Target, a Ground-like domain-containing protein from Spirurina: MRRPVVSATPASTTSTQTARKARGAVTISENKCNSIILEDLLTKNINETDPVASKRAIHKAAQEQVNDAVIDIICSDAGFTYIVSTSEYCEAQKEKVICFIYKKP

Starting nanobody, numbered sequentially along the chain: DVQLQASGGGSVQAGGSLRLSCVASQNIDRNNILGWYRQVPGSQRERVALIQDDRTVYAGSVEGRFTISRDNAKNSIYLQMNNLKPEDSAVYYCRANDDYDYWGQGTQVTVSS

Co-folded model of the target and the binder:
Amino acid sequence: MRRPVVSATPASTTSTQTARKARGAVTISENKCNSIILEDLLTKNINETDPVASKRAIHKAAQEQVNDAVIDIICSDAGFTYIVSTSEYCEAQKEKVICFIYKKP
Amino acid sequence: DVQLQASGGGSVQAGGSLRLSCVASQNIDRNNILGWYRQVPGSQRERVALIQDDRTVYAGSVEGRFTISRDNAKNSIYLQMNNLKPEDSAVYYCRANDDYDYWGQGTQVTVSS
Repeated sequence: MRRPVVSATPASTTSTQTARKARGAVTISENKCNSIILEDLLTKNINETDPVASKRAIHKAAQEQVNDAVIDIICSDAGFTYIVSTSEYCEAQKEKVICFIYKKP
Repeated sequence: DVQLQASGGGSVQAGGSLRLSCVASQNIDRNNILGWYRQVPGSQRERVALIQDDRTVYAGSVEGRFTISRDNAKNSIYLQMNNLKPEDSAVYYCRANDDYDYWGQGTQVTVSS
């Protein structure tokens, strides 16, 4: 069973021609996501200034939309790294808030 | 490496339709994420539509007007864009996500009033 690896380079073309300093701050990375359902869940529920509110909103929405699995959610505005063993996961970012969601095995 | 070739852009008046195509250089697993993004100058790329297996998701601004589909025999995905609006004007990029993130070169869509 292959462990999902979240080491893909952020879409290296996410910065505009004129704004190298905007790396990661305004870009949602699709490289660290293998589920469009989880990606949509994150993208529609992240609060761009509040990781705690984001986590709670995502959890509430997941109870309605991802009821076939138990899920874990991590959100932060200070960055984090992770290694998890799961078949379905997604990381998304809105402004400075980064959230990661995955289905528990 | 997967190469993606996007096409089908052009100019159309508001209310019109266009169909974008994206052809992959090799077979893409149905469980991989495929989709369309768009970008206007000075802004970040935004998600338009994604397809994975038999599931699809859409940005709220295009839901009901755009339809993503795929043809596995042709290694292609499509974006049918109906009832186009000036705010849909952008460069449209197709994307394939496998273990790596692959992007097409983009195709311009211009919608005039």

Every structure and binding effect described here was predicted by computation, and none was measured.

## Mutant 1: I33Q

The binder's I33, in CDR1, rested against target residues N34, S35 and I36. Relative to the starting design, I33Q was predicted to leave the association essentially unaltered. Glutamine kept the packing on N34 and I36, lost S35, and hydrogen-bonded to the backbone of the target's C33. Elsewhere, binder R47 gained a hydrogen bond to target T43, and binder R55 a salt bridge to target E88. The polar gains may only have offset the loss of hydrophobic packing. The starting design remained the incumbent, the best so far.

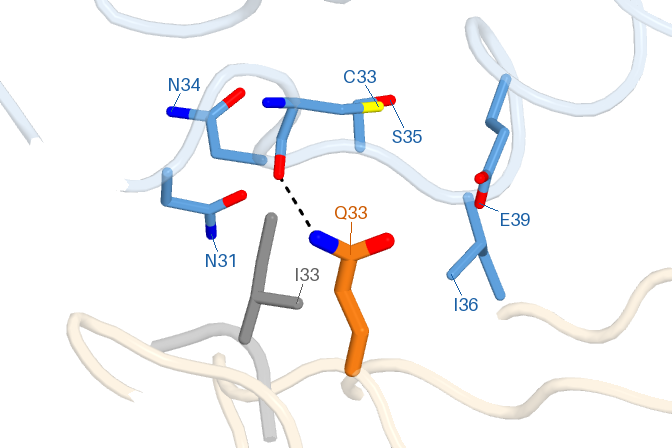
I33Q beside target residues C33, N34, S35 and I36, with the old side chain in gray, the new one in orange and the target's residues in blue. These views use one predicted model apiece and draw its polar contacts as dashes; some don't hold up in repeat predictions, and the text doesn't count them.

## Mutant 2: R95K

R95, in the binder's CDR3, had no persistent contact with the target. In a word, the prediction for R95K was neutral. The pose moved, but lysine found no steady partner either. Exchanging positive side chains that did not engage the target presumably mattered little, and R95 stayed.

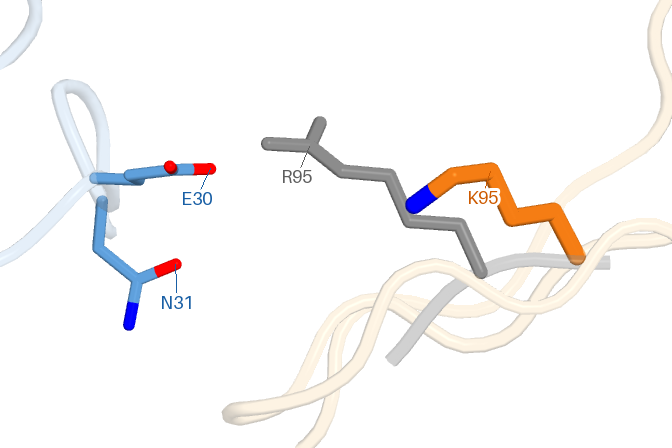
R95K near target residues E30 and N31.

## Mutant 3: I51Y

The binder's I51, in CDR2, only grazed target I36. With I51Y, the modelled binder appeared to bind about as tightly as the incumbent. Although the pose shifted, tyrosine made the same marginal contact, so its large ring seemed to add no useful surface. The mutation was dropped.

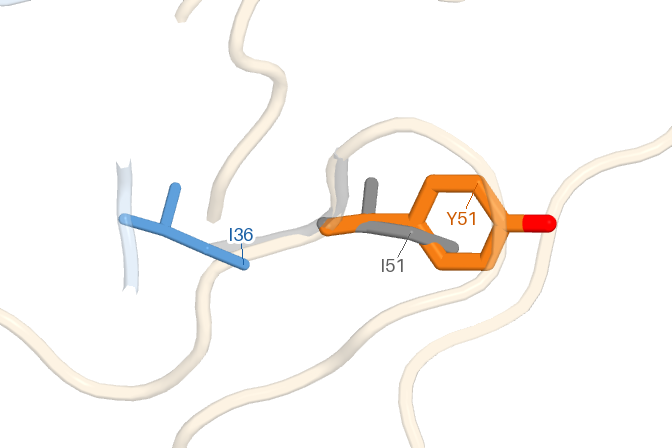
I51Y near target residue I36.

## Mutant 4: Y58P

Y58, in the binder's CDR2, lay in light contact with target D40 and K44. In silico, Y58P lowered the expected affinity. No reliable pose emerged, so there were no new contacts to read. Proline restricts the backbone and lacks an amide hydrogen, which may have disturbed this stretch of the nanobody. Y58 stayed.

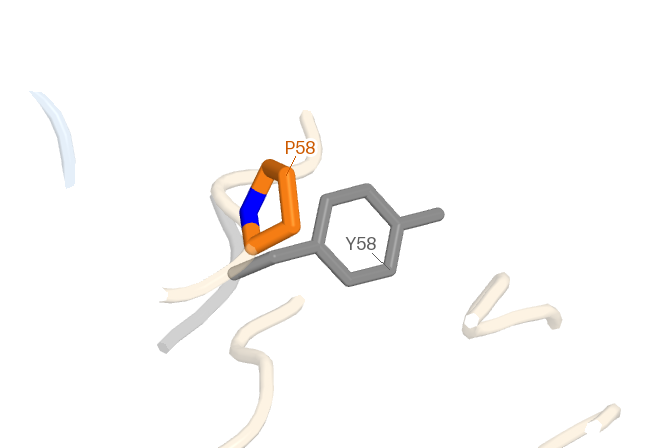
Y58P, with no target residue close enough to be drawn.

## Mutant 5: I33M

I33M replaced the CDR1 isoleucine that sat against target N34, S35 and I36. Relative to the incumbent, it strengthened the predicted association. In a shifted pose, methionine retained those partners and also reached the target's C33 and E39. Its long, flexible, nonpolar side chain probably spread over the junction of loop and helix better than branched isoleucine or polar glutamine. This mutant became the incumbent.

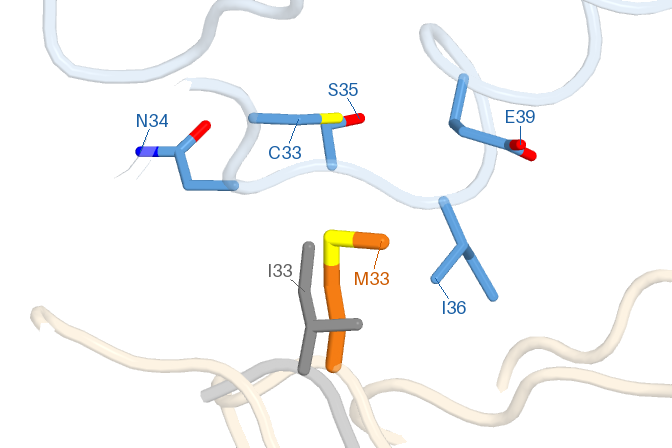
I33M with target residues C33, N34, S35, I36 and E39.

## Mutant 6: I51L

In the incumbent carrying M33, the binder's I51 still only brushed target I36. The computed verdict on I51L, in a word, was worse. Leucine touched I36 just as faintly, but the pose moved. Binder R47 lost a salt bridge to target E39 and gained a hydrogen bond to target T43, while binder R95 paired with E39 instead. The effect may have been indirect, since the contacts at position 51 did not explain why leucine cost something when tyrosine had not. I51 was retained.

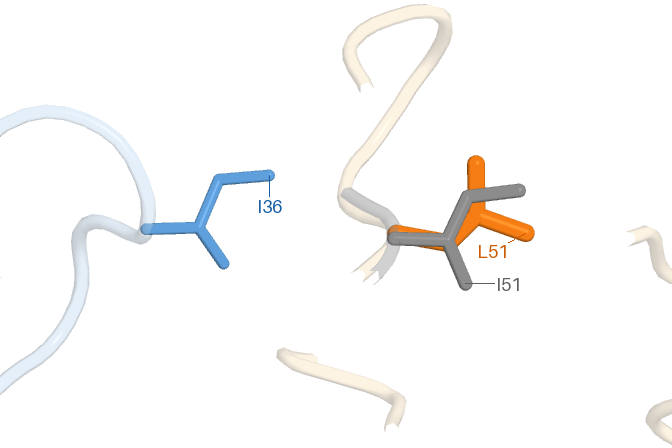
I51L near target residue I36.

## Mutant 7: Y58P

Y58P was tried again, now alongside M33, where the binder's tyrosine made only a glancing contact with target K44. With proline, the binder was predicted to bind less tightly than the incumbent. Once more, it could not be placed with confidence. The same result in both backgrounds suggested a problem with backbone geometry more than with the loss of so faint a contact. The mutation was discarded.

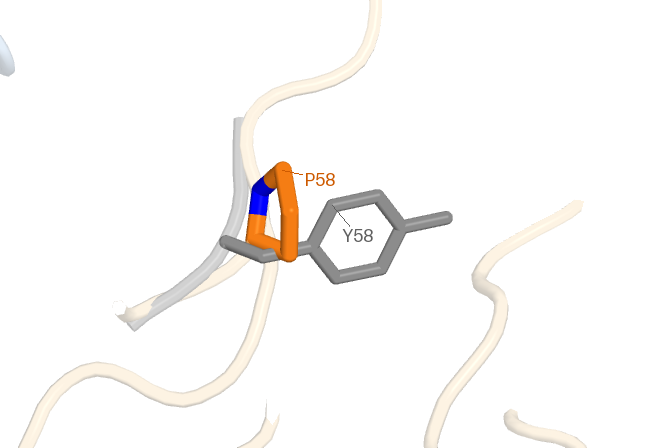
Y58P overlaid on the earlier design's pose, with no target residue near enough to be drawn.

## Mutant 8: L50I

The binder's L50, in CDR2, was packed against target I36. In silico, L50I lowered the expected affinity sharply. The mutant had no dependable pose. Isoleucine matches leucine in size but branches closer to the backbone, and bulk in that place may have fitted poorly, though no contacts were available to confirm it. L50 stayed.

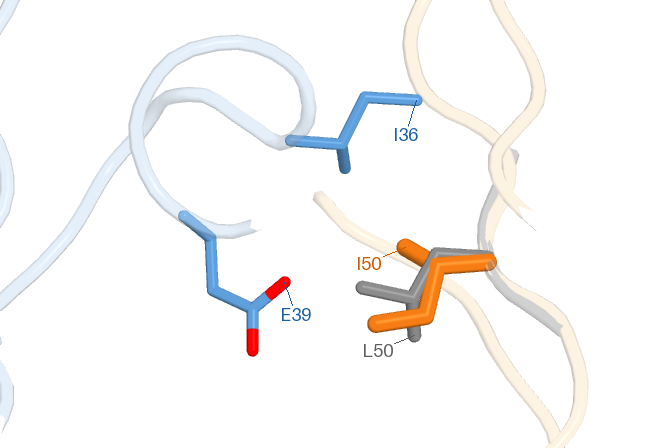
L50I overlaid on the earlier design's pose, with target residues I36 and E39.

## Mutant 9: N97R

N97, in the binder's CDR3, skimmed target N31 and C33. Relative to the incumbent, N97R greatly strengthened the predicted association. Arginine formed a salt bridge with E39 on the target's helix. As the pose adjusted, binder R55 gained a salt bridge to target E88, and binder V57 packed on target I37. A long, positive side chain could evidently reach an acidic partner that asparagine could not, and the accompanying contacts may have contributed. The new incumbent carried M33 and R97.

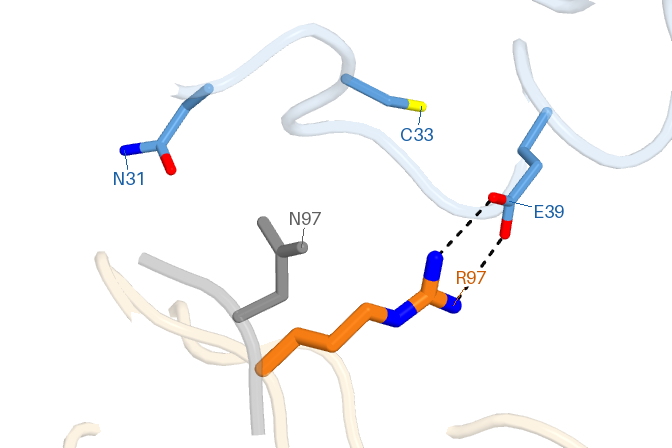
N97R with target residues N31, C33 and E39.

## Mutant 10: R55K

The binder's R55, in CDR2, leaned on target I37 and formed a salt bridge with E88, but also lay near the target's positively charged K103. Summed up in a word, R55K was neutral in the prediction. Lysine kept the I37 packing and shed both the salt bridge and the like-charge encounter, while binder V57 lost contact with I37. The lost attraction and the relieved repulsion may have roughly cancelled. R55 stayed.

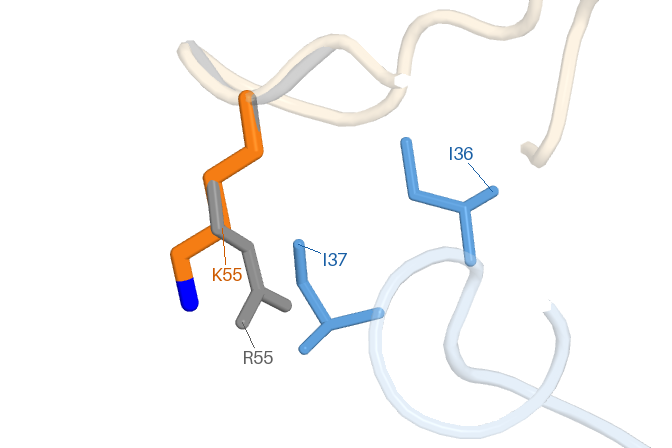
R55K with target residues I36 and I37, the old binder overlaid on the new pose.

## Mutant 11: L50E

L50E put an acid in place of the CDR2 leucine that rested on target I36. The modelled binder appeared to hold the target about as tightly as the incumbent did. Glutamate still packed on I36, despite lying near the like charge of target E39. Binder R47 added packing on target D40, and binder V57 lost target I37. This tolerance suggested that leucine's hydrophobic tip was contributing little. The mutation was not kept.

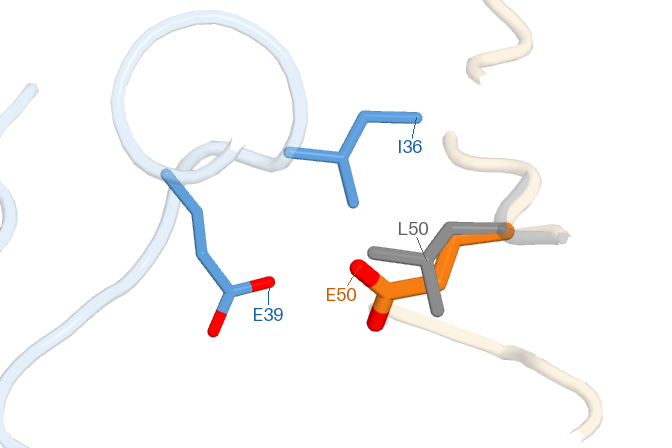
L50E with target residues I36 and E39, the old binder overlaid on the new pose.

## Mutant 12: R97F

The binder's R97, in CDR3, was salt-bridged to target E39. In silico, R97F reduced the expected affinity. Phenylalanine merely grazed target C33, and the pose shifted. Binder L50 picked up packing on E39, but binder R55 drew away from target E88 and K103, and binder V57 from target I37. Much of what had arrived with arginine was undone, implying that position 97 needed charge and reach more than bulk. R97 was retained.

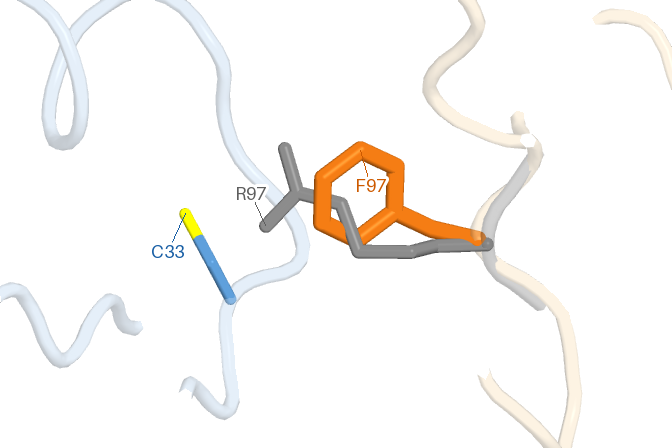
R97F near target residue C33, the old binder overlaid on the new pose.

## Mutant 13: D99N

D99, in the binder's CDR3, had formed a salt bridge with target R2 in the starting design, but by now only brushed target N31. Relative to the incumbent, D99N left the computed association about the same. In a shifted pose, asparagine lightly touched target S29 and N31. With no salt bridge left to lose, the charge was probably dispensable. The incumbent stood.

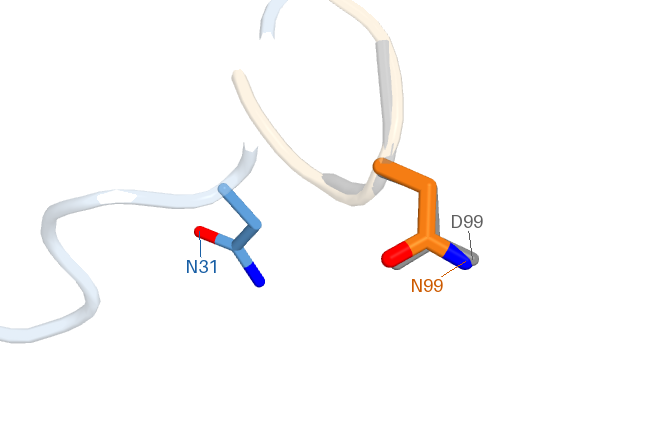
D99N near target residue N31, the old binder overlaid on the new pose.

## Mutant 14: T56V

The binder's T56, in CDR2, made marginal contact with target I36. The one-word prediction for T56V was neutral. Valine came no further into contact, and the neighbouring binder V57 lost its packing on target I37. Replacing a hydroxyl with a methyl presumably offered little where the side chain hardly met the target. T56 stayed.

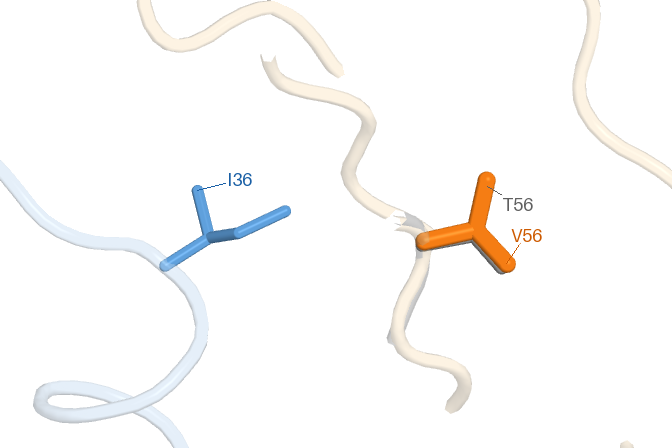
T56V near target residue I36, the old binder overlaid on the new pose.

## Mutant 15: L50G

L50G removed the CDR2 side chain that lay against target I36. With this mutation, the binder was predicted to bind more tightly than the incumbent. Glycine itself scarcely touched I36, but the pose changed and the binder's framework residue R47 now packed on it. Clearing space probably let the target's helix settle against other binder residues. That reading also fitted the indifference to glutamate and the poor result with isoleucine, which is bulky near the backbone. G50 joined M33 and R97 in the incumbent.

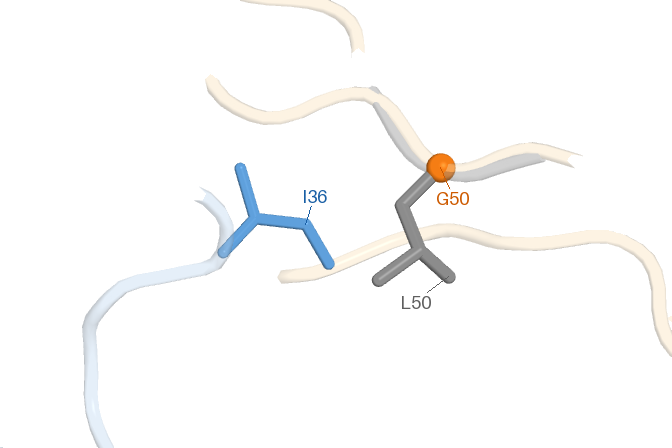
L50G near target residue I36, the old binder overlaid on the new pose.

## Mutant 16: V57D

The binder's V57, in CDR2, nestled against I36, I37 and D40 of the target's helix. In silico, V57D cut the expected affinity severely. Aspartate still touched I36 and D40, but lost I37 and placed its negative charge near that of D40. The pose shifted, binder R47 left target I36, and binder R55 parted from target E88 and K103, although binder M33 gained packing on target E39. Charge repulsion and a poor match to the hydrophobic patch were the likely causes. V57 stayed.

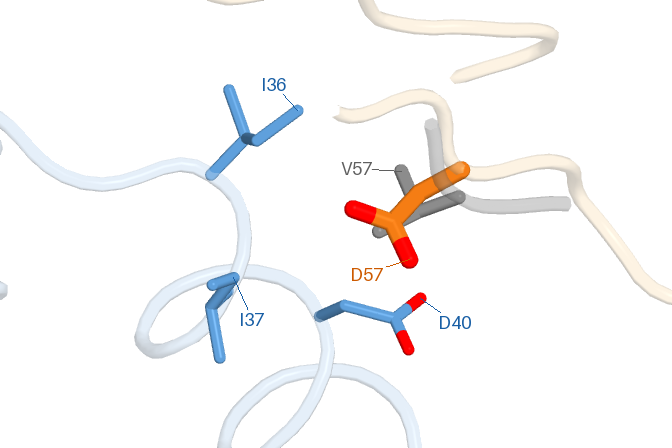
V57D with target residues I36, I37 and D40.

## Mutant 17: V57W

V57W put a large aromatic side chain where the binder's valine met target I36, I37 and D40. Relative to the incumbent, it greatly weakened the predicted association. No trustworthy pose was found. Tryptophan was probably too big for the space, which together with the aspartate result pointed to a need for something both small and nonpolar. The mutation was dropped.

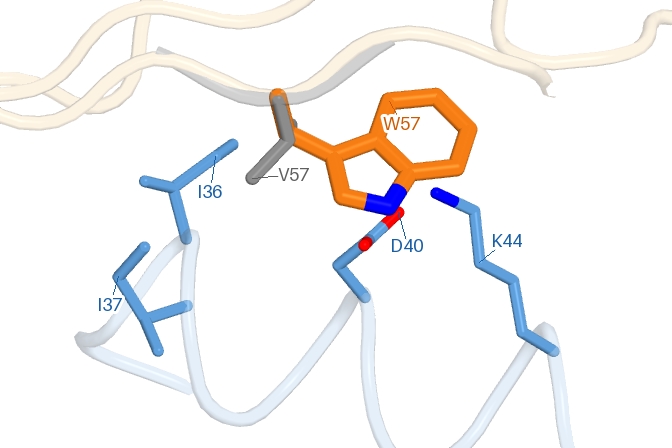
V57W overlaid on the earlier design's pose, with target residues I36, I37, D40 and K44.

## Final design and the target's preferences

The best design was mutant 15, carrying I33M, L50G and N97R. Its interface was modelled with confidence, and its predicted binding was far better than that of the starting nanobody.

Final sequence: DVQLQASGGGSVQAGGSLRLSCVASQNIDRNNMLGWYRQVPGSQRERVAGIQDDRTVYAGSVEGRFTISRDNAKNSIYLQMNNLKPEDSAVYYCRARDDYDYWGQGTQVTVSS

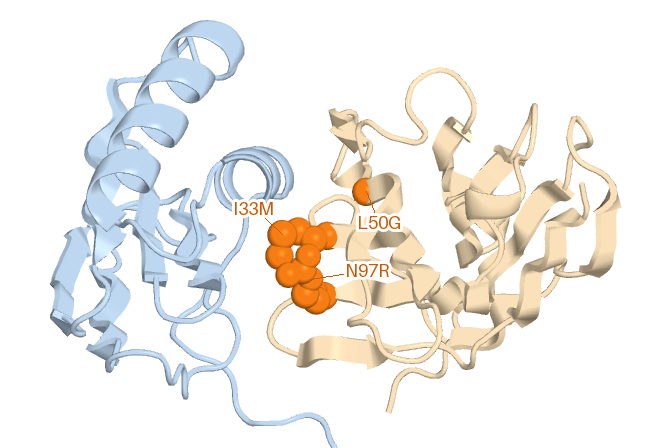
The final complex, with the target in pale blue, the binder in pale orange and the side chains that differ from the start as orange spheres.

The predictions favored a binder that surrounded the target's I36 with close packing and met the nearby acids with positive charge. A flexible, nonpolar methionine at binder position 33 covered target C33 through I36, and a compact valine at 57 fitted target I36, I37 and D40. Glycine at 50 apparently left room for binder R47, which packed on I36 and formed salt bridges with target E39 and D40. Arginine at 97, also paired with E39, gave the largest predicted gain.

Binder Q52 hydrogen-bonded to the backbone of target N34 and I36, though neither it nor R47 was mutated to test its importance. Binder R55 packed on target I37 and paired with E88, yet lysine served about as well, and binder Y58 made a backbone hydrogen bond with target K44.

The predictions disfavored an acid or a large ring at binder position 57, isoleucine at 50, leucine at 51, proline at 58, and phenylalanine in place of the charge at 97. Conservative changes at the peripheral positions 56, 95 and 99 made little predicted difference.